The target is an N-acetyltransferase domain-containing protein from Eubacteriales.

Target sequence: MTLLGKEHKDAIFELCQRLIEENARMSFTDIENIEHLEKWFNDTNVLLYGKLNEAGQLIAMVKATRGVGNKAHSCYLAAATHPDYRKESQASSLTNEVLDDLKNRGVLIARTYIYSWNHASIKTIEKCGFTLSGRVVMHEYDEITGDYIDDLIYYKRLV

Starting minibinder sequence: MVYEVELEGLPLIVYLDLRRDPRGREYYALEIRYETPSGETRVRRYRPPRHIDSARDALMFSIFQLFGDYVQ

Predicted complex (target, then binder):
């Protein structure tokens, strides 16, 4: 697990571009230009975690955003796996390492959200101990599944 | 845009608007309405930070902010 910074900007952008190209319909597919990443690096409440291969390519990423003030005990996560590495347990392994680091930083609860069509991601985060707590009902129409999908809201207590 | 949200059994109605400030910069403005257990209607308004640049993330940021506000 690597804490990502500005020196990883190109690797982060390559992952986002790969997700856009395959129409992954998930987090980070709205990052269309590299300048958007500067907002992440300039926010002290944003922590970026990754797994890099030997060539320096980013194969999995978790973006954690901490709450501020009386919400600093909480964070929310967005995660993605590089399309070429999805047959590996990279997402759950990285998520568990990230949760341990966040706990050491004083985070008491983590939250995340997953589109209802994404059964693989739902299975992964449930195996990481997350619990369904809500949903955005009929968040959008999904042309691939031909149905309206929810945006599912999950949490995990770290203590 | 209008979203129906269920958060731990509490129904929320969320209005999300993409606006521009006087310098032409875009930002999201959200209004979340819900009823307390006593039947009182509450309205909460959120303006997500600038690093949040999608409607989905703006919605979730505001729901998570509300979650902390509501349970306290």

All structures and binding effects described here were computed rather than measured.

The first candidate made four binder substitutions, V5->N, L7->Y, R50->Y and R56->Q, and was predicted to impair binding severely. No reliable complex emerged. In the starting design, the binder's helical R56 lay against target Y113, Y115 and H139, hydrogen bonding to Y115 and forming a salt bridge with target D151. A shorter, neutral glutamine cannot supply that charge pairing, though any of the substitutions could have contributed. The starting design remained the current lead.

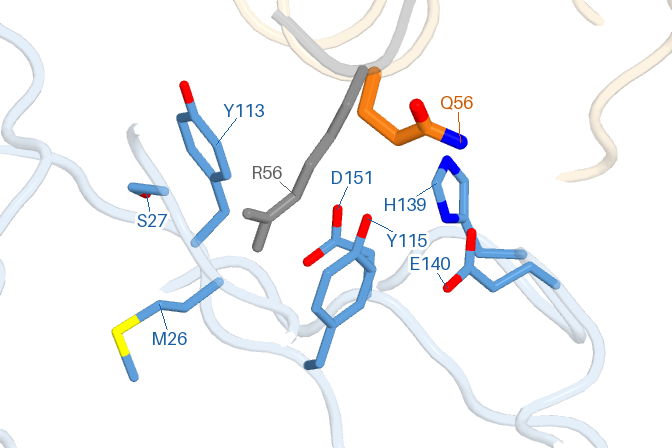
R56->Q overlaid on the starting pose near target Y113, Y115 and D151, with the old side chain gray, the new one orange and target residues blue. The close-ups each come from a single predicted structure, whose polar contacts are dashed; the text counts only contacts that most of the models share.

E6->Y, E35->R, L59->V and S62->T together were favored by the calculation and became the current lead. Position 6, on the binder's first strand, kept its backbone hydrogen bond to target R135, and the tyrosine added contact with target V137. In the helix, the smaller V59 drew back from target V136, which binder M60 now reached. Binder Q65 and G68 gained hydrogen bonds to target V68 and R111, respectively, while positions 35 and 62 made no lasting contact. The helix may have settled better, but no single substitution could be credited.

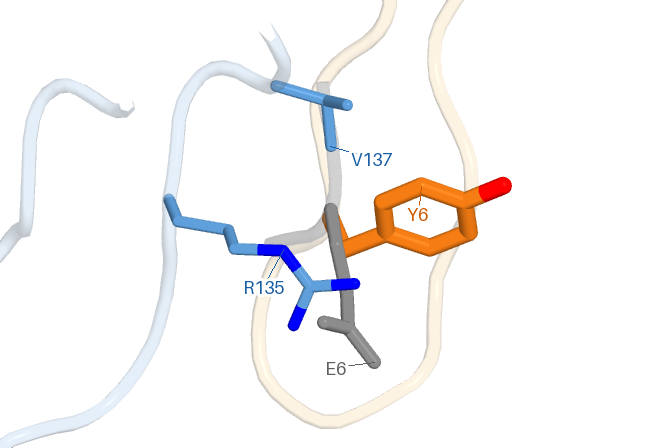
E6->Y beside target R135 and V137.

Combining L7->M, E8->I and F64->N was strongly disfavored, and the model could not place the binder with confidence. The binder's helical F64 had nestled among target Y76, R111, Y113 and I153. A small, polar asparagine would cover that largely aromatic and aliphatic surface poorly, a plausible cause, although the other two substitutions also bordered the target near its S133.

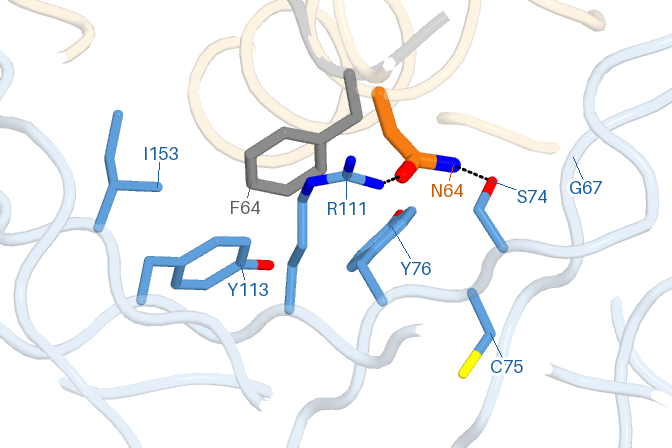
F64->N among target Y76, R111, Y113 and I153.

The pair E4->M and G68->E was predicted to weaken binding greatly. M4 retained the binder strand's backbone hydrogen bond to target V137 and leaned against that residue. In the helix, E68 traded glycine's backbone hydrogen bond to target R111 for a salt bridge, and also reached target K71 and H73. These contacts looked attractive, but binder Q65 lost its bond to target V68, hinting that a side chain at 68 disturbed the helix's seating.

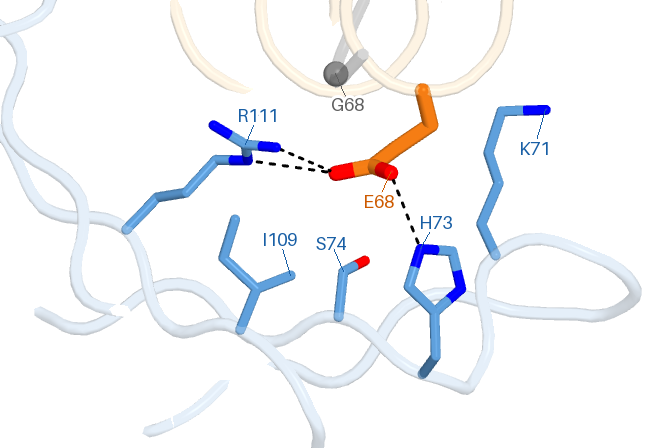
G68->E near target K71, H73 and R111.

With E8->N and Y46->F, predicted binding improved, and this candidate took over as the current lead. N8, in a binder loop, met target S133 just as glutamate had, and F46 gave up tyrosine's faint contact with target V68. Binder V71 exchanged contact with target Y155 for a backbone hydrogen bond to target S133. Such small shifts did not clearly explain the gain.

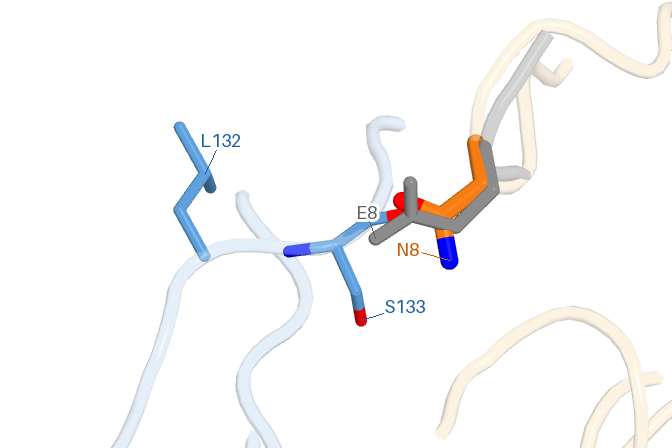
E8->N next to target L132 and S133.

The calculation strongly disfavored H51->F, S54->D and F61->S in combination. The binder's loop residue H51 had rested against target K39 and D43, hydrogen bonding to the latter, whereas phenylalanine, lacking polar ring atoms, only grazed K39. Helical F61 had covered target T65, V68 and Y76, and serine held none of them. D54 also lost a marginal contact with target D30, a like charge. Any of these changes might have mattered.

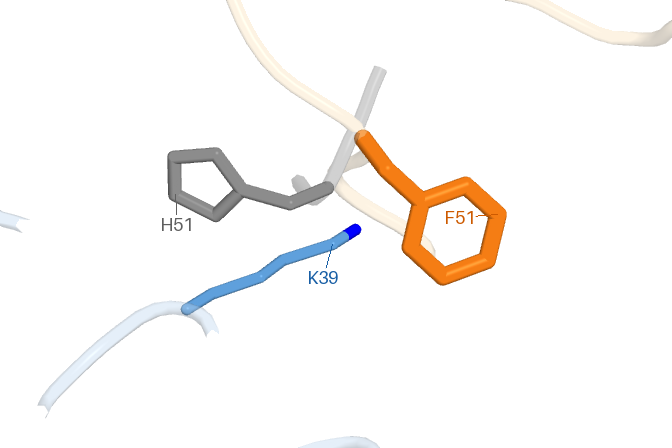
H51->F near target K39, with the old binder overlaid on the new pose.

Y6->E with V43->I left predicted binding about the same, so the current lead stayed. The restored glutamate kept the backbone bond to target R135 and lay against both it and target V137, while binder position 43 remained out of steady contact. The aromatic ring at 6 therefore appeared dispensable, as might be expected where strands pair through their backbones.

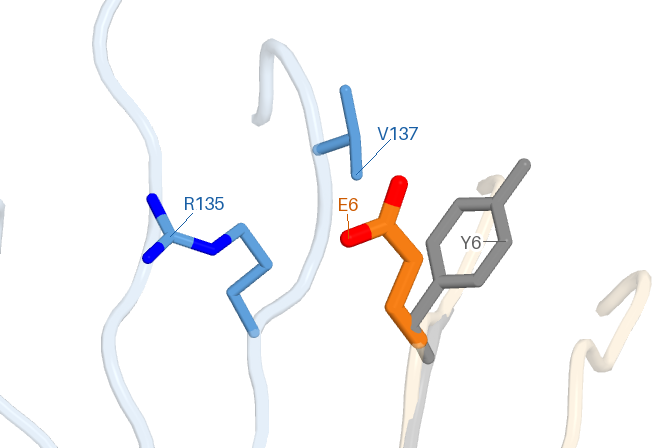
Y6->E alongside target R135 and V137.

The next candidate carried H51->G, M60->L and V71->I and was predicted to impair binding. Glycine abandoned the loop's contacts with target K39 and D43. In the helix, leucine still touched target Y113 and I153 but missed target V136 and D151, which the longer, more flexible methionine had reached. I71, in the binder's tail, spread onto target I153, apparently too little to offset the losses.

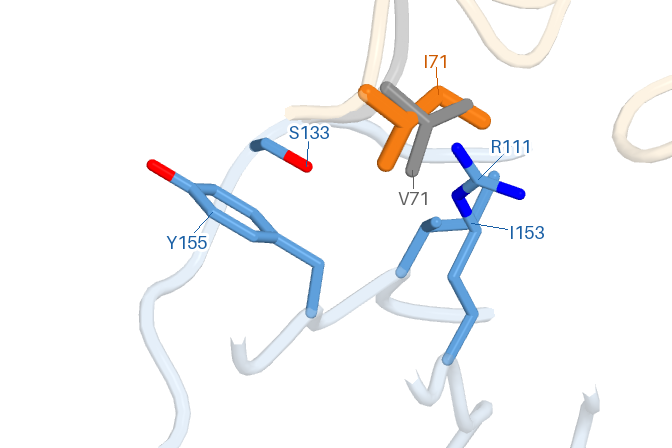
V71->I among target R111, S133, I153 and Y155.

L7->K, M60->V and Q72->W were heavily disfavored as a set, yielding no trustworthy binding arrangement. A short, branched valine probably could not span the target surface from Y113 to V136 as binder M60 had. Lysine also put a charge on the first strand near the target's nonpolar I153, and tryptophan added bulk to the tail, so the cause remained uncertain.

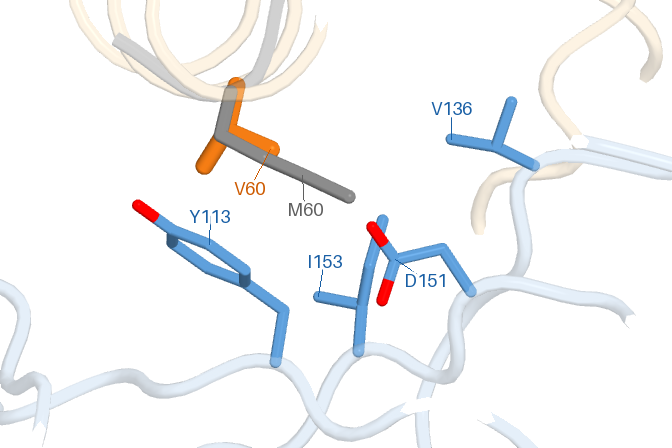
M60->V overlaid on the earlier pose amid target Y113, V136, D151 and I153.

Y6->E, now joined by P11->D and I52->L, was predicted to improve binding and gave a new current lead. E6 again met target R135 and V137, D11 had no steady partner, and L52 only brushed target Y76, as isoleucine had. The notable change was next door, where binder D53 lost its unfavorable proximity to target D30, settled against target I31 and hydrogen bonded to target W40. Since Y6->E had made little difference in its earlier pairing, the other two substitutions may have helped, perhaps by repositioning this loop.

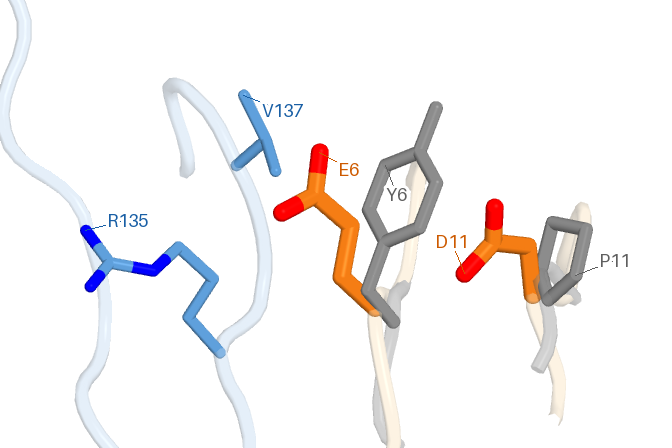
The Y6->E and P11->D candidate, shown near target R135 and V137.

Introducing V5->F and G68->L brought a large predicted loss of binding, with no dependable docking. Binder V5 had sat against target V136, where a phenyl ring might crowd the paired strands. Leucine, like glutamate before it, placed a side chain where the binder's glycine had approached target R111 with its backbone. Both could reflect a shortage of room.

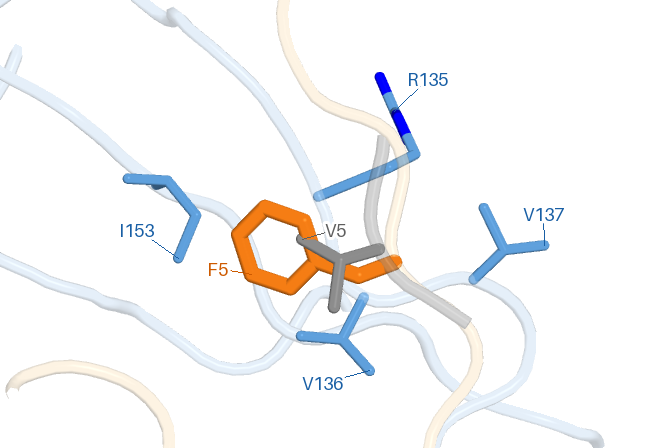
V5->F near target R135, V136, V137 and I153.

The calculation was essentially indifferent to D53->M, F61->N and Q72->M, and the current lead was kept. Methionine at 53 surrendered hydrogen bonds to target H36 and W40 and a salt bridge with target K63. N61 replaced ring contacts with a hydrogen bond to target Y76, and M72 left target Y155 for a backbone bond to target S133. Either the gains balanced the losses, or binder D53 and F61 mattered less than their contacts suggested.

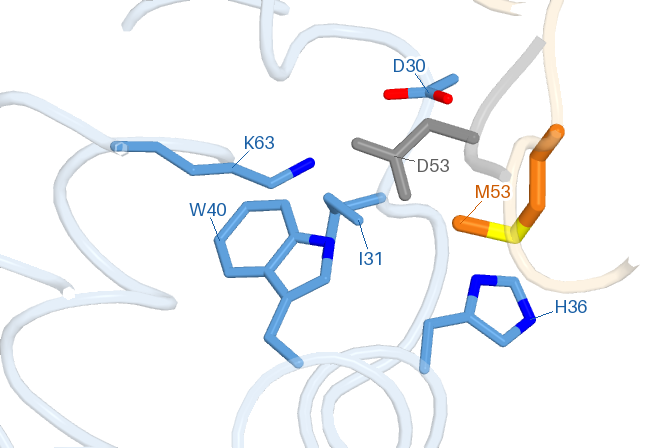
D53->M near target D30, I31, H36, W40 and K63.

Predicted binding also held roughly level with E4->R, R33->N and Q65->D, which were not carried forward. R4 preserved the strand's backbone bond to target V137 despite the charge reversal, and binder position 33 had no stable contact either way. In the helix, D65 lost glutamine's bond to target V68 but bonded through its backbone to target K71. These positions seemed tolerant of different polar side chains.

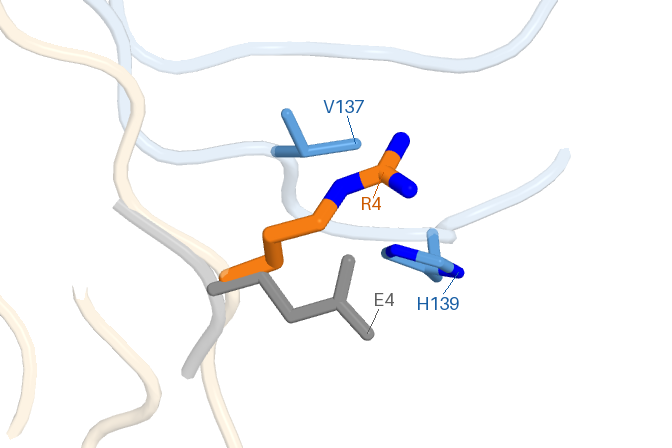
E4->R beside target V137 and H139.

A candidate bearing E6->M, D53->P, R56->L and F64->Y was sharply disfavored, and its placement on the target was unresolved. Leucine could not reproduce binder R56's salt bridge to target D151 or its hydrogen bonds to target Y113 and Y115. Tyrosine added a hydroxyl to the well-surrounded ring at 64, and proline constrained the loop before the helix. Their separate effects could not be untangled.

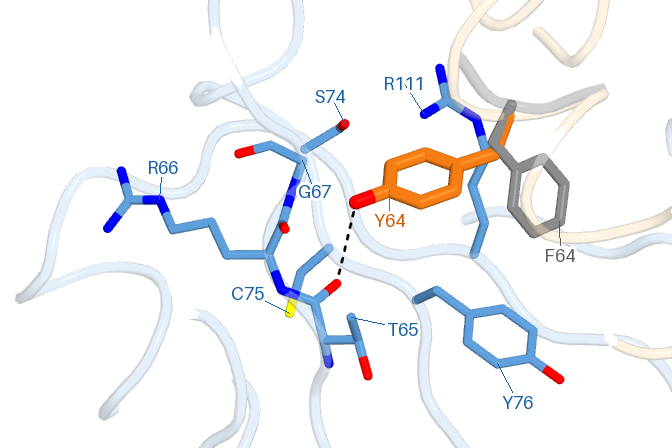
F64->Y near target T65, G67, Y76 and R111.

R56->V and F64->Y, both in the binder's helix, were predicted to impair binding substantially. V56 still touched target Y113 and reached target H139, but made none of arginine's polar bonds. Y64 stayed against target Y76, R111 and I153 while losing target Y113, perhaps because accommodating the hydroxyl shifted the ring.

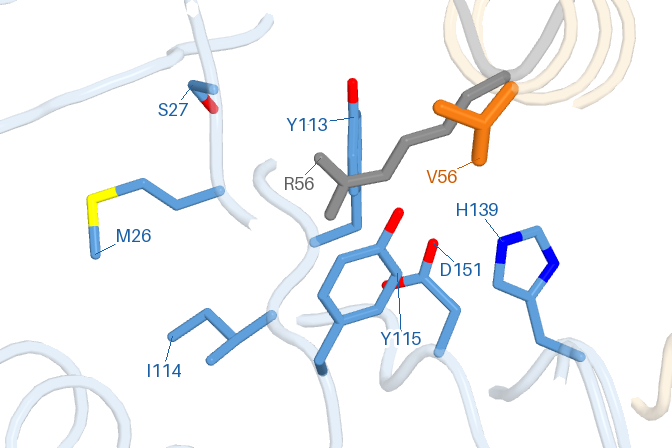
R56->V near target Y113, Y115, H139 and D151.

The calculation disfavored L7->I with R56->L, though less severely. On the binder's strand, I7 skimmed the same target residues as leucine had. L56 lay against target Y113, Y115 and H139 without the hydrogen bonds or the salt bridge to target D151, and binder D57 and F64 both lost contact with target Y113. With position 7 so little altered, this was the clearest hint that nonpolar contact could not replace arginine's charged tip.

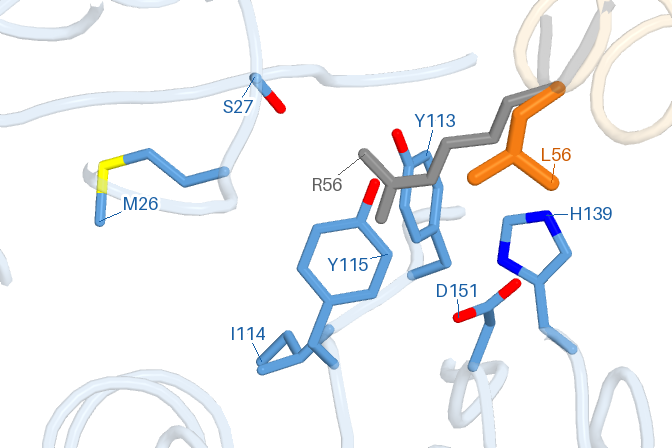
R56->L near target Y113, Y115, H139 and D151.

The best design overall was thus the lead established by Y6->E, P11->D and I52->L. It also carried E8->N, E35->R, Y46->F, L59->V and S62->T, with position 6 back at its original glutamate. Its interface was modelled with confidence, and it was predicted to bind far better than the starting design.

Final minibinder sequence: MVYEVELNGLDLIVYLDLRRDPRGREYYALEIRYRTPSGETRVRRFRPPRHLDSARDAVMFTIFQLFGDYVQ

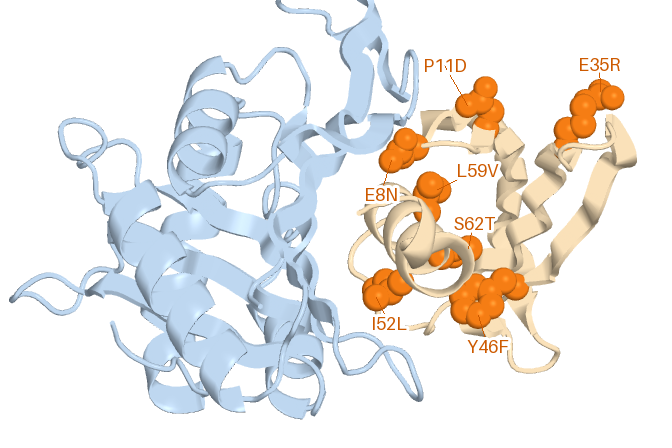
The final complex, with the target pale blue, the binder pale orange and side chains that differ from the start as orange spheres.

For this target, the predictions favor a binder that pairs a strand with target R135 and V137 and lays a helix across target Y113 and its neighbors. Binder positions 4 and 6 bond through their backbones and accept varied side chains, while position 5 appears to suit a compact valine against target V136. In the helix, the calculations prefer arginine at 56 for target D151 and Y115, methionine at 60 to reach from target Y113 to V136, phenylalanine at 64 among target Y76, R111 and I153, and glycine at 68 beside target R111. Histidine at binder position 51 appears to suit target D43, whereas positions 53, 61 and 65 allow some latitude.

The predictions argue against removing the charge at 56, shortening 60, making 64 more polar or adding bulk at 68, although each was tested only alongside other substitutions. The favored candidates left those anchors intact and changed positions at the edge of the interface or away from it.